Researcher: The target is a pyridoxamine 5'-phosphate oxidase family protein from Paracoccaceae.

Target sequence: MRVTEELAAFVSGPVLMTIGTRDAANRPMIARGTGGRAWDDRGGISLAISGWLWPETVANLRANGMISATFVRPDTYEAFQLKGRARLRDPEPSEREAGGRYVREAAAMLNRLEIPLALIACWLTDRDLVIADFTVDRVFEQTPGPRAGRVVA

Starting minibinder: MSMIEKLERRLEYLKEARERRPDDDPLNPIIDSLIRRGERAIEKHKRAAENGDDPDDAVQYAAQAAFAVNGVAIPLTPG

Predicted structure:
């Protein structure tokens, strides 16, 4: 499906992400991402994932491509889950730079929200990024409230 | 420890943090919603895994649980 302009702006904005994958035994693995961007044609999303910190997640994506990515604005709790399939590639130089920028900006944002650096340092990293290019099959509202869990696309 | 057991432990911390907050705290409705959603997502994951449902749905529920209990910047320990 095509990503709406609103969702495209959201995923590339000041958001945190939770990435779900599964192995061949269908065991789930949960990881964080290091920034996302909708493609220019909005046909999909590119996500950065640290292969250093999340090697099982990268292995799962390489093996079957199943991905469930939840994006949240930590200041408002506006959130959407995107479910789809991914293919992995090496980052371009500009994508490595974007990953470094994401880490700095996310750290500054969480610091303004008074979240201790020690809590975020164990997962907020741009080390050894892999890019997941994924097409979106379904979008779920996850913002806390009466609409949470609804399919919105 | 399994991923689900880690999420269950995190859910208990969220509940304990909620109990310590003042009744009029403006974050309480959000925290209450996150608790209910975390409970529901964990239950759906376990049920999907037990029933042999689509494994992609089981992962989706686990990710929803992780979002509910880990994916936000709300302080979980008051004061």
């Amino acid at each position: 499906m095509r990503v709406t302009e609103e969702l495209a702006a959201f995923v590339s904005g000041p958001v945190l992400m939770t990435i779900g994958t599964r192995d061949a035994a269908n065991r789930p693995m949960i990881a964080r991402g290091t920034g996302g961007r909708a493609w220019d044609d909005r046909g999909g999303i590119s996500l950065a994932i640290s292969g250093w910190l999340w090697p099982e997640t990268v292995a799962n994506l390489r093996a079957n491509g199943m991905i469930s990515a939840t994006f949240v604005r930590p200041d408002t709790y506006e959130a959407f889950q995107l479910k789809g399939r991914a293919r992995l590639r090496d980052p371009e130089p500009s994508e490595r730079e974007a990953g470094g920028r994401y880490v700095r900006e996310a750290a500054a944002m969480l610091n303004r929200l008074e979240i201790p650096l020690a809590l975020i340092a164990c997962w907020l990293t741009d080390r050894d990024l892999v890019i997941a290019d994924f097409t979106v099959d379904r979008v779920f509202e996850q913002t806390p409230g009466p609409r949470a869990g609804r399919v919105v696309a | 420890m399994s991923m689900i057991e880690k999420l269950e432990r995190r859910l208990e911390y969220l509940k304990e943090a909620r109990e310590r907050r003042p009744d009029d705290d403006p974050l309480n409705p959000i925290i209450d919603s996150l608790i209910r959603r975390g409970e529901r997502a964990i239950e759906k994951h376990k049920r999907a895994a037990e029933n042999g449902d689509d494994p992609d749905d089981a992962v989706q529920y686990a990710a929803q649980a992780a979002f509910a209990v880990n994916g936000v910047a709300i302080p979980l320990t008051p004061g």

Modeller: All the structures and binding outcomes here are computed predictions, not measurements.

Researcher: Take binder alanine 49 to glutamate, in helix 2, where alanine has no lasting target contact. Is the predicted effect enhancing, neutral or detrimental?

Modeller: Neutral, so the starting design remains our baseline for comparison. Glutamate finds no lasting partner either, which probably explains why its charge matters little.

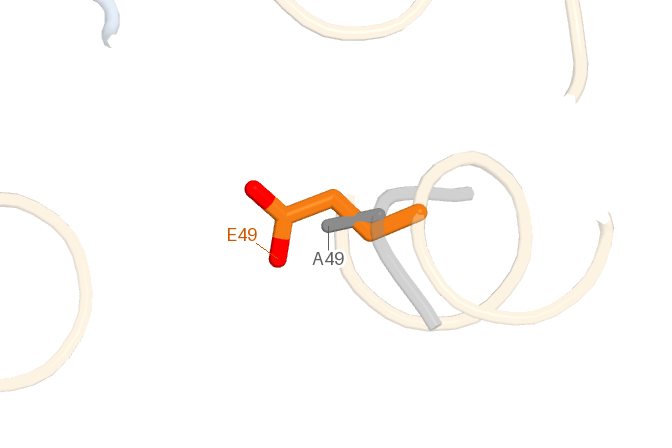
Alanine 49 to glutamate, with the old side chain gray and the new orange; target residues, blue in other close-ups, are too distant to appear. These views use one predicted model apiece and draw its polar contacts as dashes; the text follows the consensus of the predictions, so the two can differ.

Researcher: Leu34, in binder helix 2, rests against target Tyr77 and Pro144. What is the expected outcome of leucine 34 to alanine?

Modeller: Probably greatly diminished binding. The variant cannot be placed reliably on the target, so its contacts are unknown. Alanine is likely too short to reach both rings.

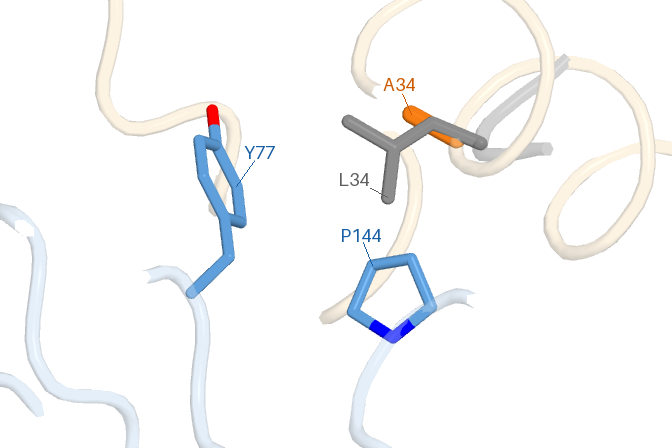
Leucine 34 to alanine, overlaid on the baseline pose, with target Tyr77 and Pro144.

Researcher: Ile30, on the same helix, also touches target Tyr77. Is predicted binding worse or better with isoleucine 30 to tryptophan?

Modeller: Worse. The binder's placement becomes uncertain, but the broad indole ring may not fit where isoleucine does.

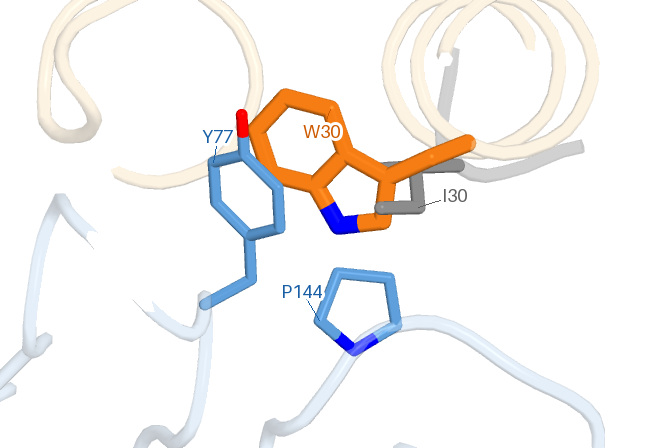
Isoleucine 30 to tryptophan, with target Tyr77 and Pro144.

Researcher: Phe67, in binder helix 3, nestles among target Thr70, Val72, Ala79 and Gln142. Would you expect phenylalanine 67 to leucine to loosen the hold?

Modeller: Yes, the predicted hold loosens greatly, and no dependable arrangement emerges. Leucine is still hydrophobic, so the ring's size and flatness probably matter for covering these strands.

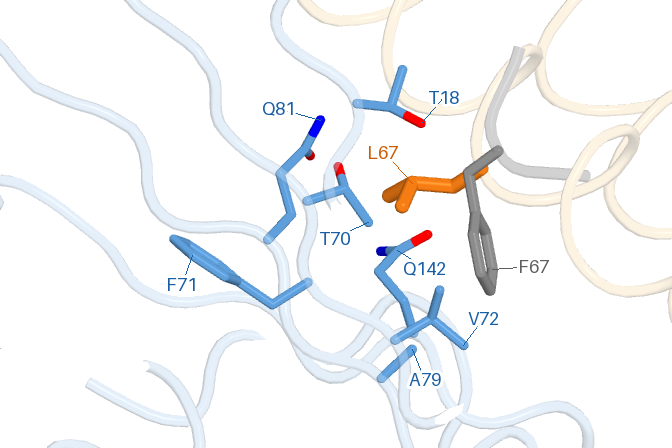
Phenylalanine 67 to leucine, overlaid on the baseline pose, with target Thr70, Val72, Ala79 and Gln142.

Researcher: Binder Asp56, in helix 3, forms a salt bridge with target Arg22 and touches Met66. Is aspartate 56 to leucine favourable or unfavourable?

Modeller: Unfavourable in the prediction, with the new contacts unresolved. Leucine might suit the methionine, but that seemingly cannot repay losing the charge pair.

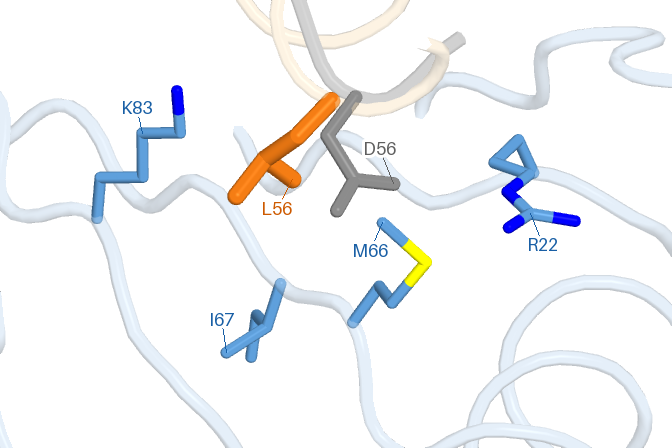
Aspartate 56 to leucine, with target Arg22, Met66 and Lys83.

Researcher: Met3, in binder helix 1, lies against target Pro28 and Ile30. How would you describe the impact of methionine 3 to tyrosine on modelled binding?

Modeller: Negative, most likely. Where the variant sits is unclear. Flexible methionine may follow this nonpolar patch better than a rigid ring can.

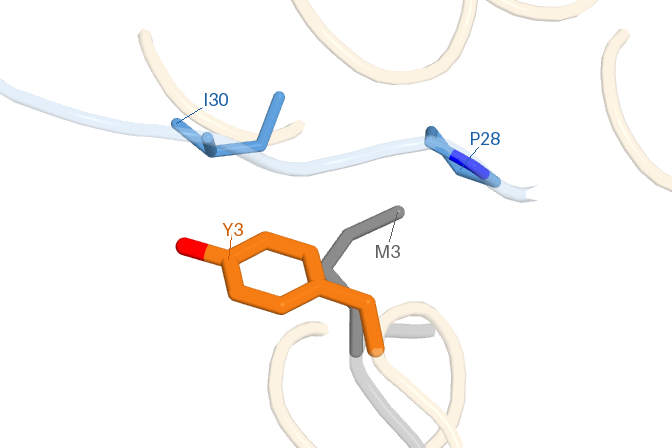
Methionine 3 to tyrosine, with target Pro28 and Ile30.

Researcher: Binder Val59, in helix 3, meets target Gly20, Thr21, Arg22, Pro28 and Met66. How would you classify the predicted effect of valine 59 to tryptophan?

Modeller: Detrimental. No trustworthy placement results, and I suspect tryptophan is too bulky for such a closely surrounded spot.

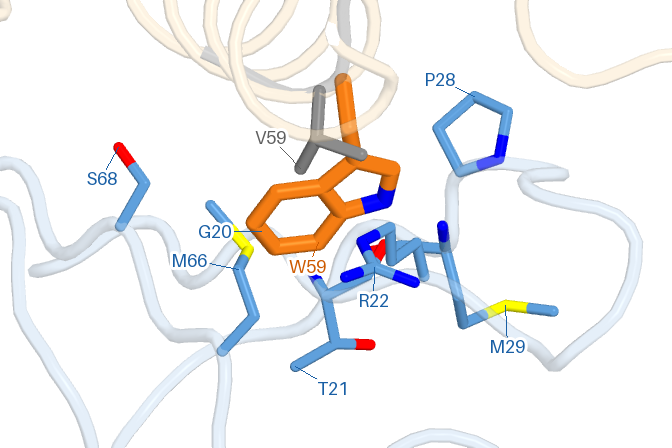
Valine 59 to tryptophan, overlaid on the baseline pose, with target Gly20, Arg22, Pro28 and Met66.

Researcher: At that same spot, what is the expected outcome of valine 59 to alanine?

Modeller: Probably much diminished binding, again without reliable contacts. Alanine likely leaves a gap. Since larger and smaller residues both lose, the site appears to prefer something near valine's size.

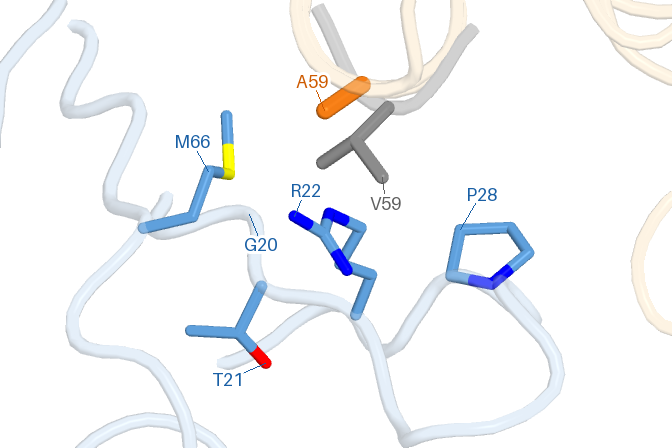
Valine 59 to alanine, overlaid on the baseline pose, with target Gly20, Arg22, Pro28 and Met66.

Researcher: Binder Arg37, in helix 2, hydrogen-bonds to target Gln142 and touches Ala148. Is modelled binding worse or better with arginine 37 to lysine?

Modeller: Worse, and the bound geometry is uncertain. Lysine keeps the positive charge but may fail to reproduce arginine's hydrogen bond.

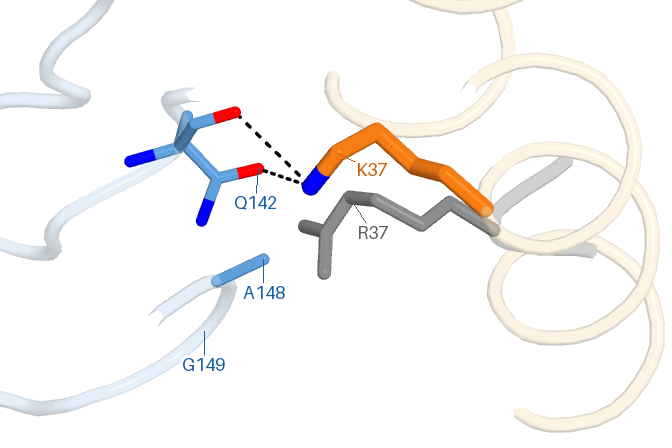
Arginine 37 to lysine, with target Gln142, Ala148 and Gly149.

Researcher: The binder's Val72, in the loop after helix 3, touches the target's own Val72 and Tyr77. Would you expect valine 72 to tyrosine in the binder to loosen the hold?

Modeller: Yes, it is predicted to loosen. The new contacts are unclear, though a second ring might crowd target Tyr77. The starting design is still the baseline.

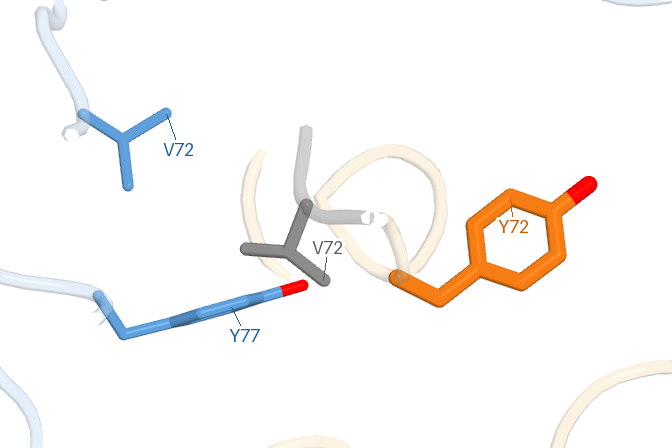
Binder valine 72 to tyrosine, with target Val72 and Tyr77.

Researcher: Return to binder Arg37, with its contacts to target Gln142 and Ala148. Is arginine 37 to aspartate favourable or unfavourable?

Modeller: Strongly favourable in the prediction, and this variant becomes the baseline. Asp37 still touches Ala148 but now hydrogen-bonds to the backbone of target Gly145. Elsewhere, binder Phe67 gains target Tyr77, while binder His45 and Val59 lose target Pro28 and Gly20, respectively. A short carboxylate can accept a hydrogen bond from a backbone NH, which arginine and lysine side chains cannot, and that probably suits this target loop.

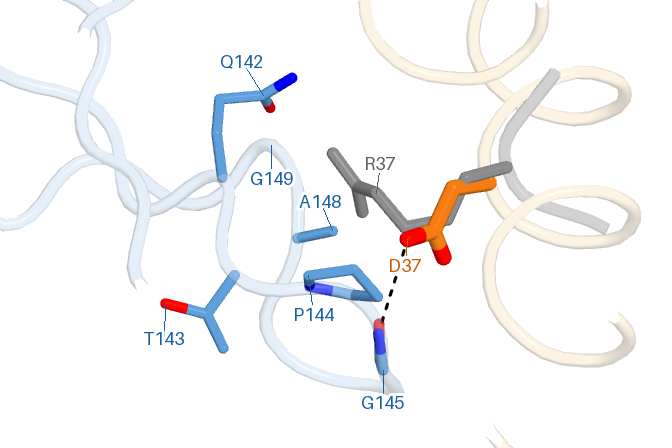
Arginine 37 to aspartate, with target Gln142, Pro144, Gly145 and Ala148.

Researcher: Gly79, at the binder's C-terminus, only grazes target Met29. How would you describe the impact of glycine 79 to arginine on predicted binding?

Modeller: Positive, most likely, so it joins Asp37 in the baseline. Arg79 has no persistent target partner. Binder Val59 regains target Gly20, and binder Ala73 and Ile74 pick up target Tyr77 as Phe67 loses it. Binder Gly71 also loses a backbone hydrogen bond to target Arg32, and binder Val72 loses target Pro74. The tail may settle differently, but these contacts do not clearly explain the gain.

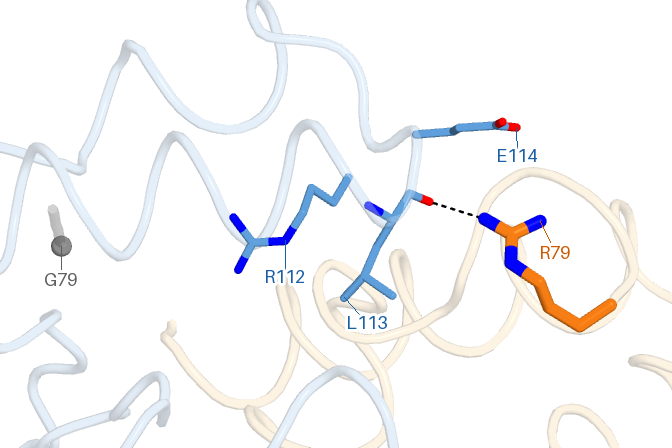
Glycine 79 to arginine, with the earlier binder overlaid on the new pose, near target Arg112, Leu113 and Glu114.

Researcher: In this baseline, binder Asp56 forms salt bridges with both target Arg22 and Arg85, and still touches Met66. How would you classify aspartate 56 to leucine now?

Modeller: Severely detrimental to predicted affinity, with no settled placement. The penalty is larger than before, plausibly because leucine now removes two salt bridges.

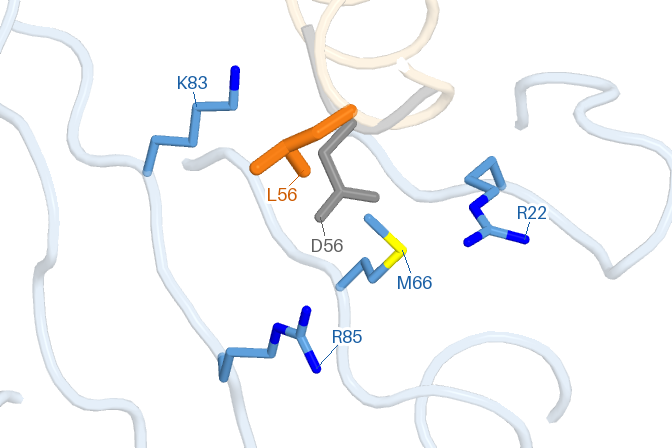
Aspartate 56 to leucine, with target Arg22, Met66, Lys83 and Arg85.

Researcher: Lys44, in binder helix 2, has no consistent target contact. What is the expected outcome of lysine 44 to glycine?

Modeller: Probably diminished binding. Glycine has no consistent partner either, but binder Arg40 loses its hydrogen bond to the target's Gly145 backbone, and binder Ala73 loses target Tyr77. Glycine may destabilise the helix that positions Arg40.

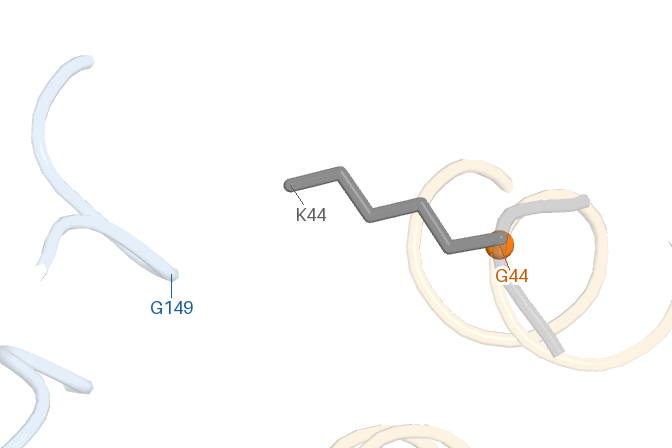
Lysine 44 to glycine, with target Gly149.

Researcher: Pro55, early in binder helix 3, sits against target Arg22 and Asn26. Is predicted binding worse or better with proline 55 to glutamate?

Modeller: Far worse, and the variant's position is unresolved. Glutamate could in principle pair with the arginine, but proline's compact ring and rigid backbone probably matter more.

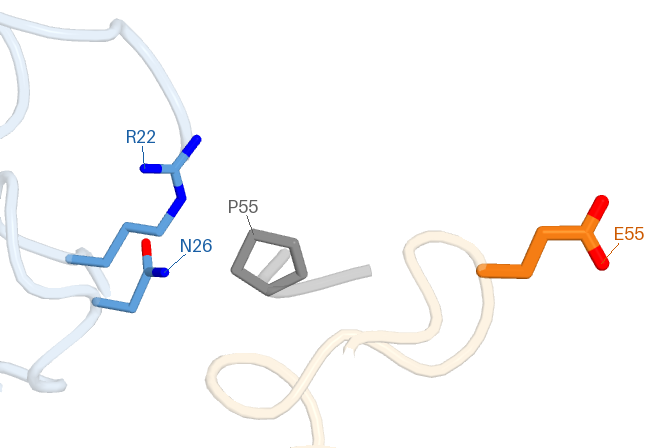
Proline 55 to glutamate, overlaid on the baseline pose, with target Arg22 and Asn26.

Researcher: Binder Asp57, also in helix 3, forms a salt bridge with target Lys83. Would you expect aspartate 57 to tyrosine to loosen the hold?

Modeller: Yes, the modelled hold loosens sharply. Tyrosine merely brushes target Lys83 and Arg138, and binder Arg40 loses its bond to target Gly145. The missing charge pair is the likeliest cause.

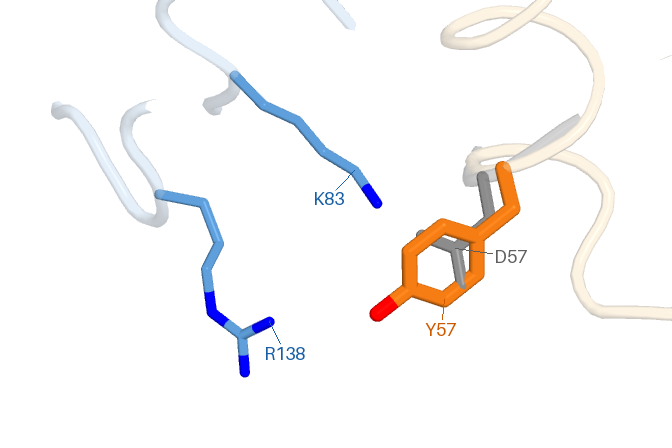
Aspartate 57 to tyrosine, with target Lys83 and Arg138.

Researcher: Which variant ranks best overall?

Modeller: The one combining arginine 37 to aspartate with glycine 79 to arginine. It is predicted to bind far better than the start, with a confidently modelled interface.

Its sequence: MSMIEKLERRLEYLKEARERRPDDDPLNPIIDSLIRDGERAIEKHKRAAENGDDPDDAVQYAAQAAFAVNGVAIPLTPR

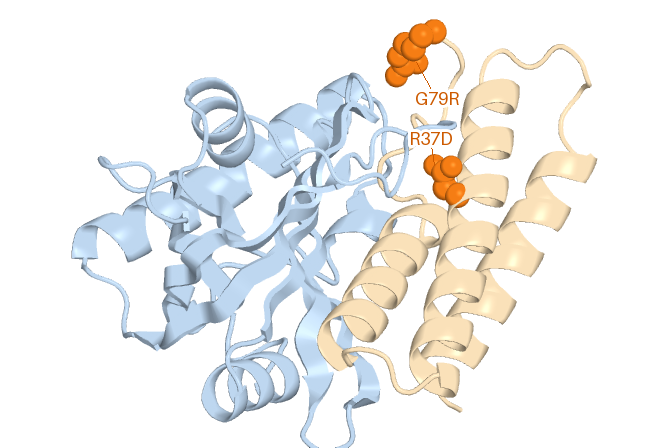
The whole final complex, with the target pale blue, the binder pale orange, and binder Asp37 and Arg79 as orange spheres.

Researcher: What does this target want from a binder?

Modeller: The predictions favour closely fitted nonpolar side chains on binder helix 3: proline at 55, valine at 59 and an aromatic ring at 67. They also favour aspartates at 56 and 57, facing target Arg22, Arg85 and Lys83. Binder Gln60 and Gln64 hydrogen-bond with target Gln81, though no variant tests them.

On helix 2, they favour aliphatic Ile30 and Leu34 beside target Tyr77 and Pro144, and a short hydrogen-bond acceptor at 37 for the target's Gly145 backbone. Flexible methionine suits binder position 3, and arginine helps at 79 for unclear reasons.

They argue against shrinking the hydrophobic residues at binder positions 34, 59 and 67, putting bulky aromatics at 3, 30, 59 or 72, removing the salt bridges, or placing glycine at 44 within the helix.